Side-chain swaps in an antibody Fv against an IDEAL domain-containing protein

A phenylalanine, reached by both antibody chains at once, marked the binding site on the IDEAL domain-containing protein of Halalkalibacter oceani. It sat on one of the strands that made up most of the site. All structures and binding changes described here were computed, and none was measured in the lab.

Target sequence: MKKLVHEDLSLAITRKELKGIVQACLNQQFQIFWGFHKGTMILHIYNSEERNLLTFRRHKHYLELLRAQIISFPVLQVLDFSIQFTLKTRKRLEQKRKRTAREIYQEIDYYLMVLHEELTTNNQMSVQEIKHKLEELRREQKRLAKG

Starting Fv: VH: EVQLVQSGAEVKKPGASVKVSCKASGYISEYSYLYWVRQAPGQGLEWIGEIYVEEGDANFNEKFKSRATLTVDTSTSTAYLELSSLRSEDTAVYYCARIQNPGYWGQGTLVTVSS VL: DIQMTQSPSSLSASVGDRVTITCKASQNIYSNLAWFQQKPGKAPKGLIYSASNLGSGVPSRFSGSGSGTDFTLTISSLQPEDFATYYCQQNNSPPRTFGQGTKVEIK

In silico complex, binder last:
């Protein structure tokens, strides 16, 4: 499969879930190596051809998955079975888009209200500046909808 | 197939520094750790530290942390161990190694520290 | 630091014998243990990875087992070329520590 990279994750993983992931990957003939890099833990799941990386921050009672680099379909299947990885990462991306779109919509509403006031006071310089701002926000909104 | 080829034996006086090289034949793996391990005459294996090849940052055995430096030059596929303030107790064969399977060990570099 | 203790420190055995070497960790290392073989004057060679995974090109008479704190290397039928010193090593966390070694001598 094509390489799948997720940055900026924040998925809580129990130690029992991690043990299950590791055992399932071992059963699929992958090997395990624990790396350490700048205070994080990096789980290497690899064979002679492919290397998958999961980066964790340790907390007292759980691990937080911060980054995933997945190239092996069996590893993705283990993650989906064990922690619903694809579902959770899809929901996180959708929530980020909704919040961003909401913020843009709120700014558009604000500048439409300001435009209305400037038109009633006949301030032509301010009207042109507001129109330009609205065009910029509209372009940003379209880019987000395409992503 | 990767092979690790180390620099030749060194004779040093106490207080000096030594720099041991470890060249990979072929390409050093990006997401790999390279270990440095030593073995004093008649003794077991002692982990000195490791370097994360992609990022160039290292983890050390505390025993060596103040005196050891690990670097990697990815353009030449060569890793280096530098050990300073040498003592007679530092007399050992020094190995570089890739411990993950498939594993590769350098042939070893004898460093002798004597006055 | 995780201390690794091997038993026995040395043993003598005959060709064809079943040989068992144990390695005990001072704390849980799950399955993050490797076994190495070292012959005199040579660099170490990896035998077993992740407690039980046979290394590439390693004869099937070698096997590893265990998890948690107690691990075993087994040679099912000792051969003359198995005269060597064997080391376990934990890779659960830095510092990556080795056992003190087990010397296997052929009678």
């Amino acid at each position: 499969m094509k390489k799948l990279v997720h940055e900026d994750l924040s998925l809580a993983i129990t130690r029992k879930e991690l043990k299950g992931i590791v055992q399932a990957c071992l059963n699929q003939q992958f090997q395990i190596f624990w790396g350490f890099h700048k205070g994080t833990m990096i789980l290497h799941i690899y064979n002679s051809e492919e290397r998958n990386l999961l980066t964790f921050r340790r907390h007292k009672h759980y691990l937080e998955l911060l980054r995933a680099q997945i190239i092996s379909f069996p590893v993705l299947q283990v993650l989906d079975f064990s922690i619903q990885f694809t579902l959770k990462t899809r929901k996180r991306l959708e929530q980020k888009r909704k919040r961003t779109a909401r913020e843009i919509y709120q700014e558009i509403d604000y500048y439409l209200m300001v435009l209305h006031e400037e038109l009633t006071t006949n301030n032509q310089m301010s009207v042109q500046e507001i129109k330009h701002k609205l065009e910029e926000l509209r372009r940003e909104q379209k880019r987000l909808a395409k992503g | 197939e990767v092979q690790l080829v180390q620099s030749g034996a060194e004779v040093k006086k106490p207080g000096a520094s030594v720099k041991v090289s470890c060249k990979a034949s072929g390409y050093i793996s990006e997401y790999s750790y390279l270990y440095w391990v030593r073995q004093a005459p008649g003794q077991g294996l002692e982990w000195i530290g490791e370097i994360y090849v992609e990022e160039g940052d290292a983890n050390f055995n505390e025993k060596f942390k103040s005196r050891a430096t690990l670097t990697v030059d990815t353009s030449t596929s060569t890793a280096y161990l530098e050990l300073s303030s040498l003592r007679s107790e530092d007399t050992a064969v020094y190995y570089c190694a890739r411990i993950q399977n498939p594993g590769y060990w350098g042939q070893g570099t004898l460093v002798t520290v004597s006055s | 630091d995780i201390q690794m203790t091997q038993s026995p420190s040395s043993l003598s055995a005959s060709v064809g014998d079943r040989v068992t070497i144990t390695c005990k960790a001072s704390q849980n290392i799950y399955s993050n243990l490797a076994w190495f073989q070292q012959k005199p004057g040579k660099a170490p060679k990896g035998l077993i990875y992740s407690a039980s995974n046979l290394g590439s090109g390693v004869p099937s008479r070698f096997s590893g087992s265990g998890s948690g704190t107690d691990f075993t290397l087994t040679i099912s039928s000792l051969q003359p070329e198995d005269f060597a010193t064997y080391y376990c090593q934990q890779n659960n966390s830095p510092p990556r520590t080795f056992g003190q070694g087990t010397k296997v001598e052929i009678k």

Numbering is sequential along each chain. Antibody residues carry a VH or VL label, and unlabelled residues belong to the target. Each mutant was made from the best design so far, called the template, and compared with it.

The phenylalanine was Phe36. In the starting model, VL Ser93, VL Pro94 and VL Arg96 lay against it, while VH Tyr33 and VH Asn59 hydrogen-bonded to its backbone. Nearby Phe33 was covered by VH Tyr33, VH Tyr35 and VH Gln100. CDR-H2 met His37 and Ile42, and VH Asn101 in CDR-H3 hydrogen-bonded to Gln31 and Tyr46.

The first mutant was VL P94L, and predicted binding to the target rose sharply. This CDR-L3 position rested against Phe36 as either proline or leucine, although the neighbouring VL Ser93 drew back from the ring after the swap. Leucine reaches farther than proline and leaves the backbone freer, so it may have fitted the aromatic surface more snugly. The mutant became the template.

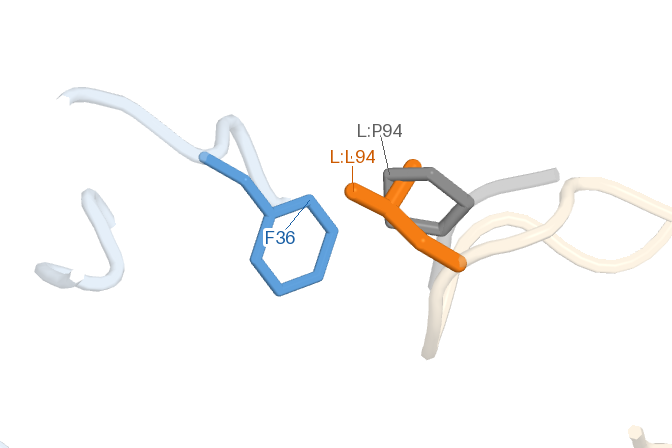
VL P94L beside Phe36, with the old side chain in gray, the new one in orange and target residues in blue. These views use one predicted model apiece and draw its polar contacts as dashes; the text goes by what most predictions agree on, which may be fewer bonds.

As a variant of the template, VL R96W was predicted to be a much weaker binder. The CDR-L3 arginine had lain against Phe33 and Phe36 and hydrogen-bonded to the backbone of Trp34. The tryptophan mutant could not be placed on the target with confidence, so its contacts were unknown. A rigid indole probably could not copy a slender side chain that both lines aromatic rings and delivers a polar tip to the backbone. The swap was dropped.

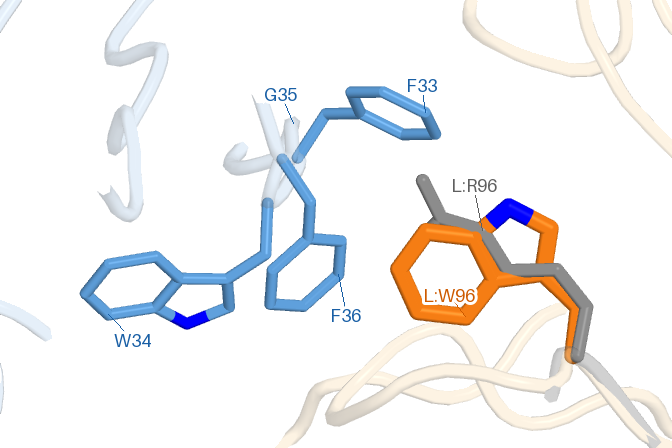
VL R96W laid onto the template's pose, with Phe33, Trp34, Gly35 and Phe36.

The VL R96G mutant's computed affinity sank far below that of the template, again without a reliable binding pose. Glycine removed the side chain that had supplied the packing and the hydrogen bond. Since both a bulky and a minimal replacement fared badly, the likely requirement was arginine's particular combination of reach, shape and hydrogen bonding. VL Arg96 stayed.

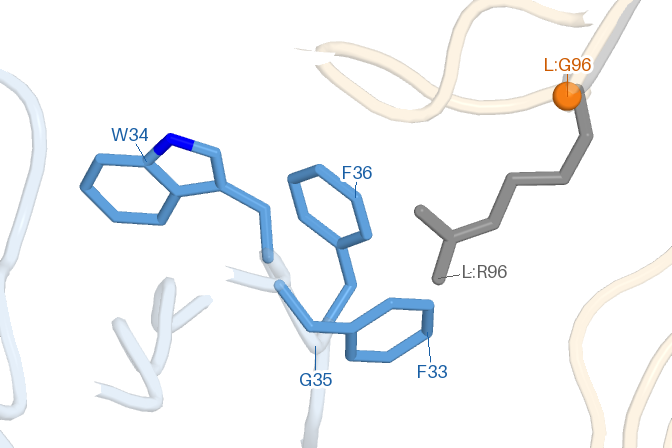
VL R96G superimposed on the template's pose, near Phe33, Trp34, Gly35 and Phe36.

Following VL Y30W, the target was expected to be bound about as well as by the template. The tyrosine in CDR-L1 had leaned on Lys19, and the larger tryptophan extended this contact to Leu18 and Val22. Covering more hydrophobic surface often helps, but this patch lay away from the central strands and apparently added little. The template was unchanged.

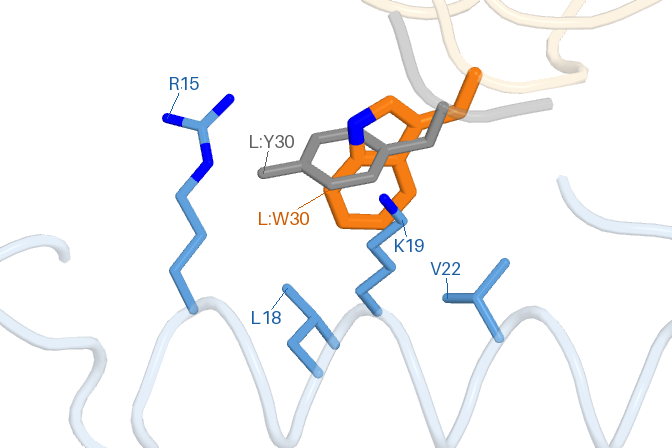
VL Y30W with Arg15, Leu18, Lys19 and Val22.

With VH S29W, modelled binding dropped steeply. The serine in CDR-H1 had only grazed Arg51, and no dependable pose emerged for the mutant. Tryptophan can stack against arginine, but here its bulk may have crowded the interface or distorted the loop. A faint contact was evidently no guarantee of spare room, and the serine was retained.

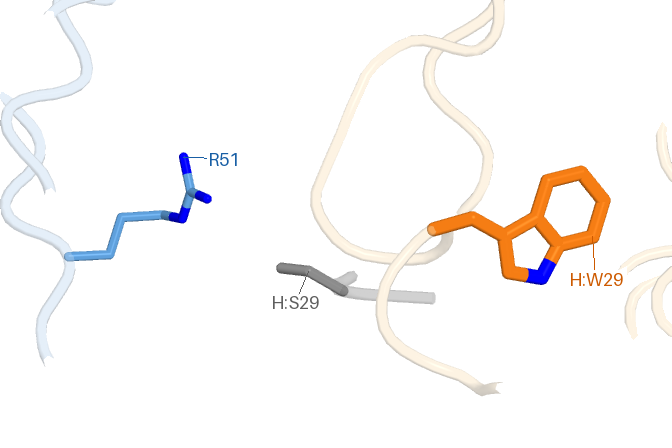
VH S29W placed on the template's pose, next to Arg51.

VH D57I made the Fv a far weaker binder in the prediction. The aspartate in CDR-H2 had formed a hydrogen bond with His37, whereas the isoleucine mutant had no trustworthy placement on the target. Isoleucine's side chain has neither charge nor hydrogen-bonding atoms, which probably made it a poor match for the polar region around His37 and Lys38. It was discarded.

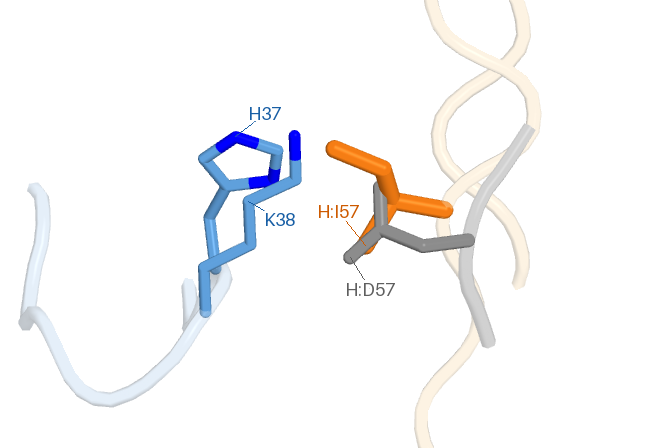
VH D57I overlaid on the template's pose, with His37 and Lys38.

The predicted affinity of VH Y35F rose above that of the template. The tyrosine in CDR-H1 made only marginal contact with Phe33 in the template, while the phenylalanine packed against it. The swap removed just a hydroxyl group, which may have let the rings settle together and spared the cost of burying a polar atom. This mutant, carrying VH Y35F + VL P94L, became the template.

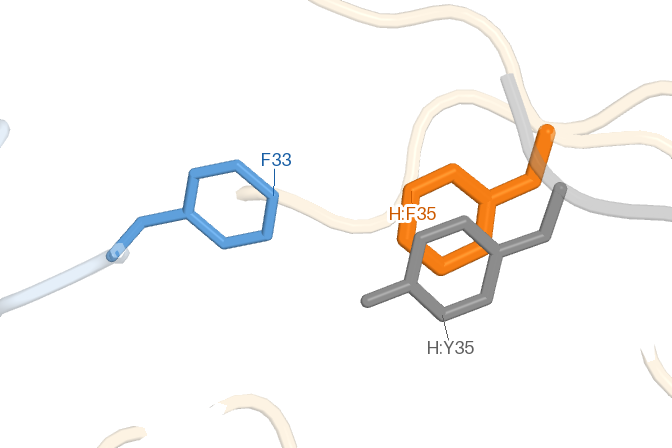
VH Y35F beside Phe33.

After VH D57N, the target was predicted to be bound much less well than by the template. Asparagine kept the hydrogen bond to His37 and also packed against that residue, but the Fv shifted on the target. The two side chains are nearly the same size, so the loss of negative charge near Lys38 was a plausible cause, and one shared with the isoleucine mutant. The aspartate remained.

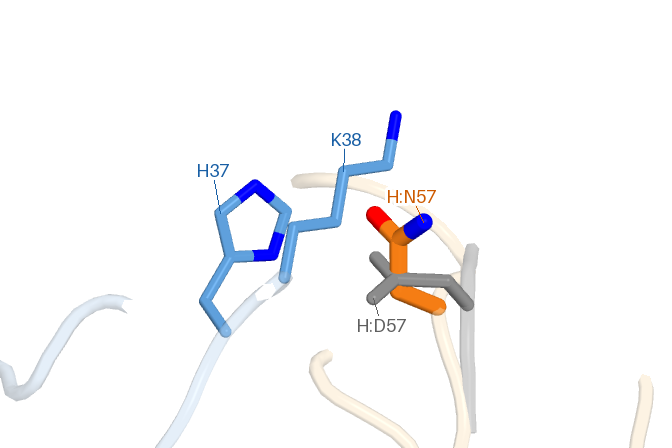
VH D57N with His37 and Lys38.

VL N53G was tried, and computed binding improved. The asparagine in CDR-L2 had pressed against Gln31, which glycine scarcely reached. A reduced contact did not by itself explain the gain. Removing the side chain may have eased crowding or allowed the loop a more comfortable shape. The swap joined the other two in the template.

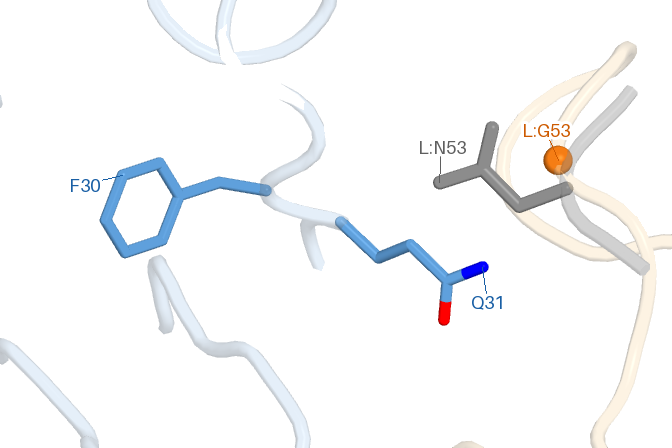
VL N53G near Phe30 and Gln31.

Relative to this template, VL N92Y was a weaker binder in the model. The CDR-L3 asparagine had just brushed Phe36, and the tyrosine instead formed a hydrogen bond with Arg15 on a helix. Such a bond may be worth little if water can replace it, and the larger ring may have disturbed the loop that held Phe36. The contacts alone did not account for the decline, and the swap was left out.

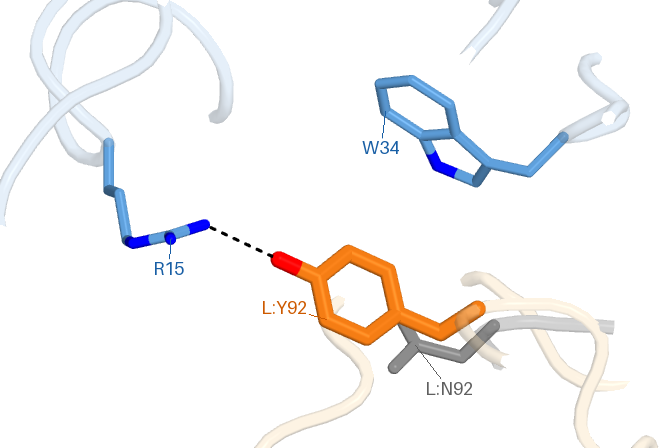
VL N92Y with Arg15 and Trp34.

When VH D57N was made again, now alongside VL N53G, its predicted affinity fell below the template's, though by less than before. Asparagine once more hydrogen-bonded to His37 and lay against it, and this time VH Glu55 gained a salt bridge to Lys38. Even with that addition the mutant lost ground, supporting the inference that the charge at VH position 57 mattered beyond its hydrogen bond. The template kept its aspartate.

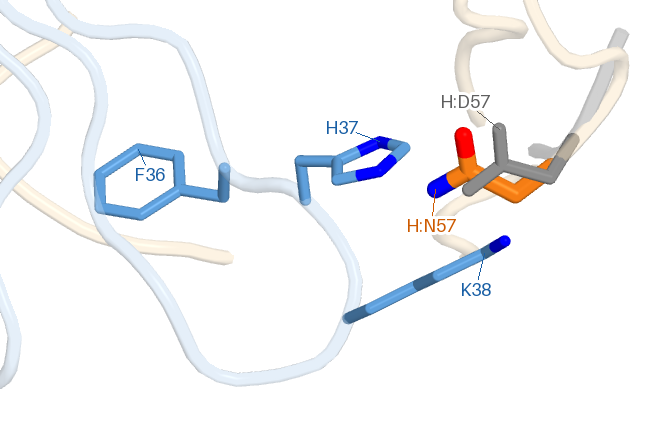
VH D57N on the later template, with Phe36, His37 and Lys38.

Following VL S31R, the target was expected to be bound less well than by the template. The CDR-L1 serine had been at the limit of contact with the helical residue Leu26, and arginine packed against it. Leucine offers no partner for a positive charge, so the cost of confining and partly desolvating the arginine may have outweighed the added packing. The swap was not carried forward.

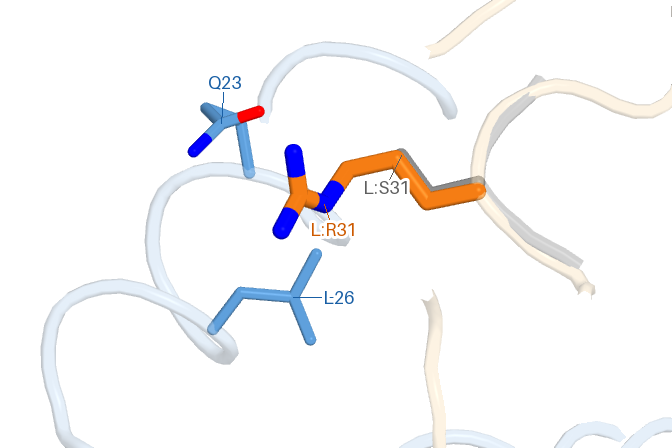
VL S31R beside Gln23 and Leu26.

The next mutant was VL Y49L, and modelled binding fell a long way. This framework tyrosine, just before CDR-L2, had lightly touched Gln31, while the leucine lightly touched Tyr46. The larger changes were elsewhere. VL Asn32 gained a hydrogen bond and packing with Trp34, and VL Ser50 came against Leu26. Meanwhile VH Tyr33 lost His44, VH Tyr52 lost Ile42, and VL Asn91 lost Phe33. The tyrosine therefore seemed to support the arrangement of the wider interface despite its slight direct contact, and it was kept.

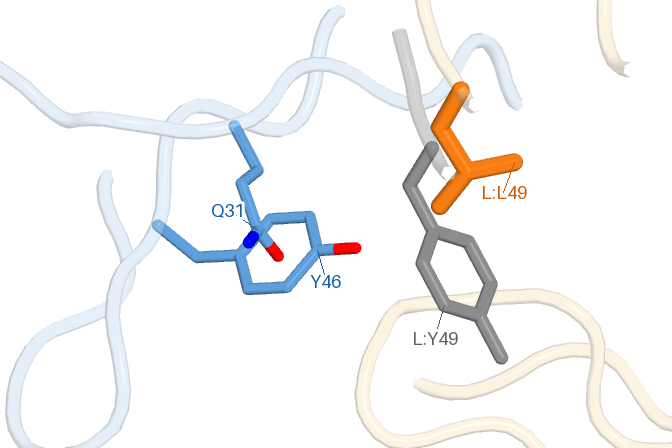
VL Y49L with Gln31 and Tyr46.

As a variant of the template, VL S93M was predicted to be a roughly equal binder. Serine and methionine alike only skimmed Phe36 from this CDR-L3 position. The longer, more hydrophobic side chain apparently found no further surface to cover, and the template stood.

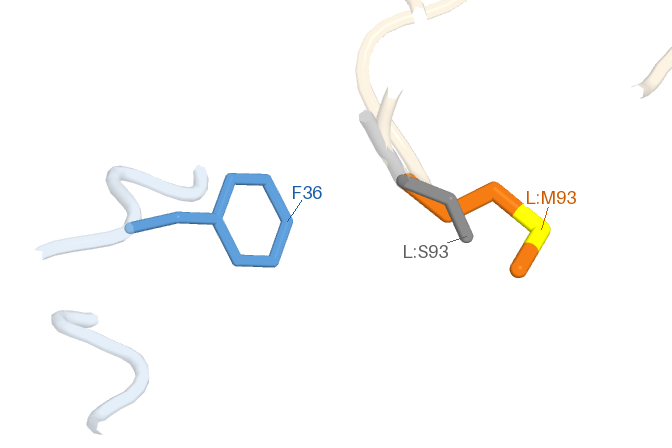
VL S93M next to Phe36.

The best design overall carried VH Y35F + VL N53G + VL P94L. It had a confidently modelled interface and was predicted to bind far better than the starting Fv.

Final Fv: VH: EVQLVQSGAEVKKPGASVKVSCKASGYISEYSYLFWVRQAPGQGLEWIGEIYVEEGDANFNEKFKSRATLTVDTSTSTAYLELSSLRSEDTAVYYCARIQNPGYWGQGTLVTVSS VL: DIQMTQSPSSLSASVGDRVTITCKASQNIYSNLAWFQQKPGKAPKGLIYSASGLGSGVPSRFSGSGSGTDFTLTISSLQPEDFATYYCQQNNSLPRTFGQGTKVEIK

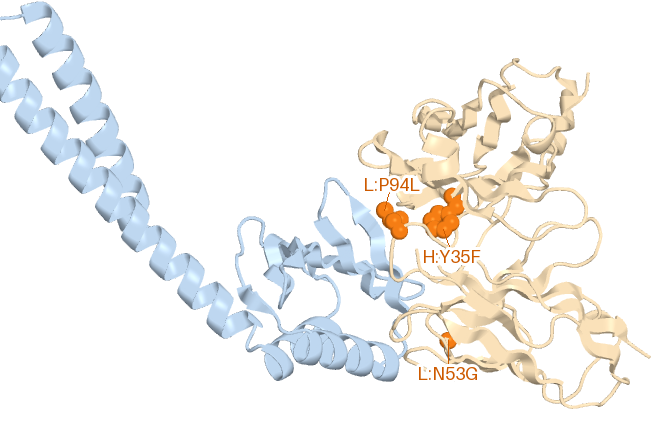
The whole final complex, with the target in pale blue, the Fv in pale orange and the side chains that differ from the start as orange spheres.

The predictions favored close nonpolar packing on the target's two central phenylalanines, with leucine at VL 94 against Phe36 and phenylalanine at VH 35 against Phe33. They also favored keeping arginine at VL 96 to contact both rings and the Trp34 backbone, and a negatively charged aspartate at VH 57 beside His37. Glycine was preferred over asparagine at VL 53, and tyrosine over leucine at VL 49. VH Tyr33, VH Tyr52, VH Asn59, VH Gln100 and VH Asn101 supplied much of the remaining packing and hydrogen bonding, although none was varied.

The changes to avoid, by these predictions, were replacing VL Arg96, neutralizing VH Asp57, trimming VL Tyr49 and putting large side chains at VH 29, VL 31 or VL 92. Extra bulk at VL 30 or VL 93 was tolerated without benefit. Overall, the models favored refining the fit on the central strands over reaching for new contacts on the neighbouring helical surface.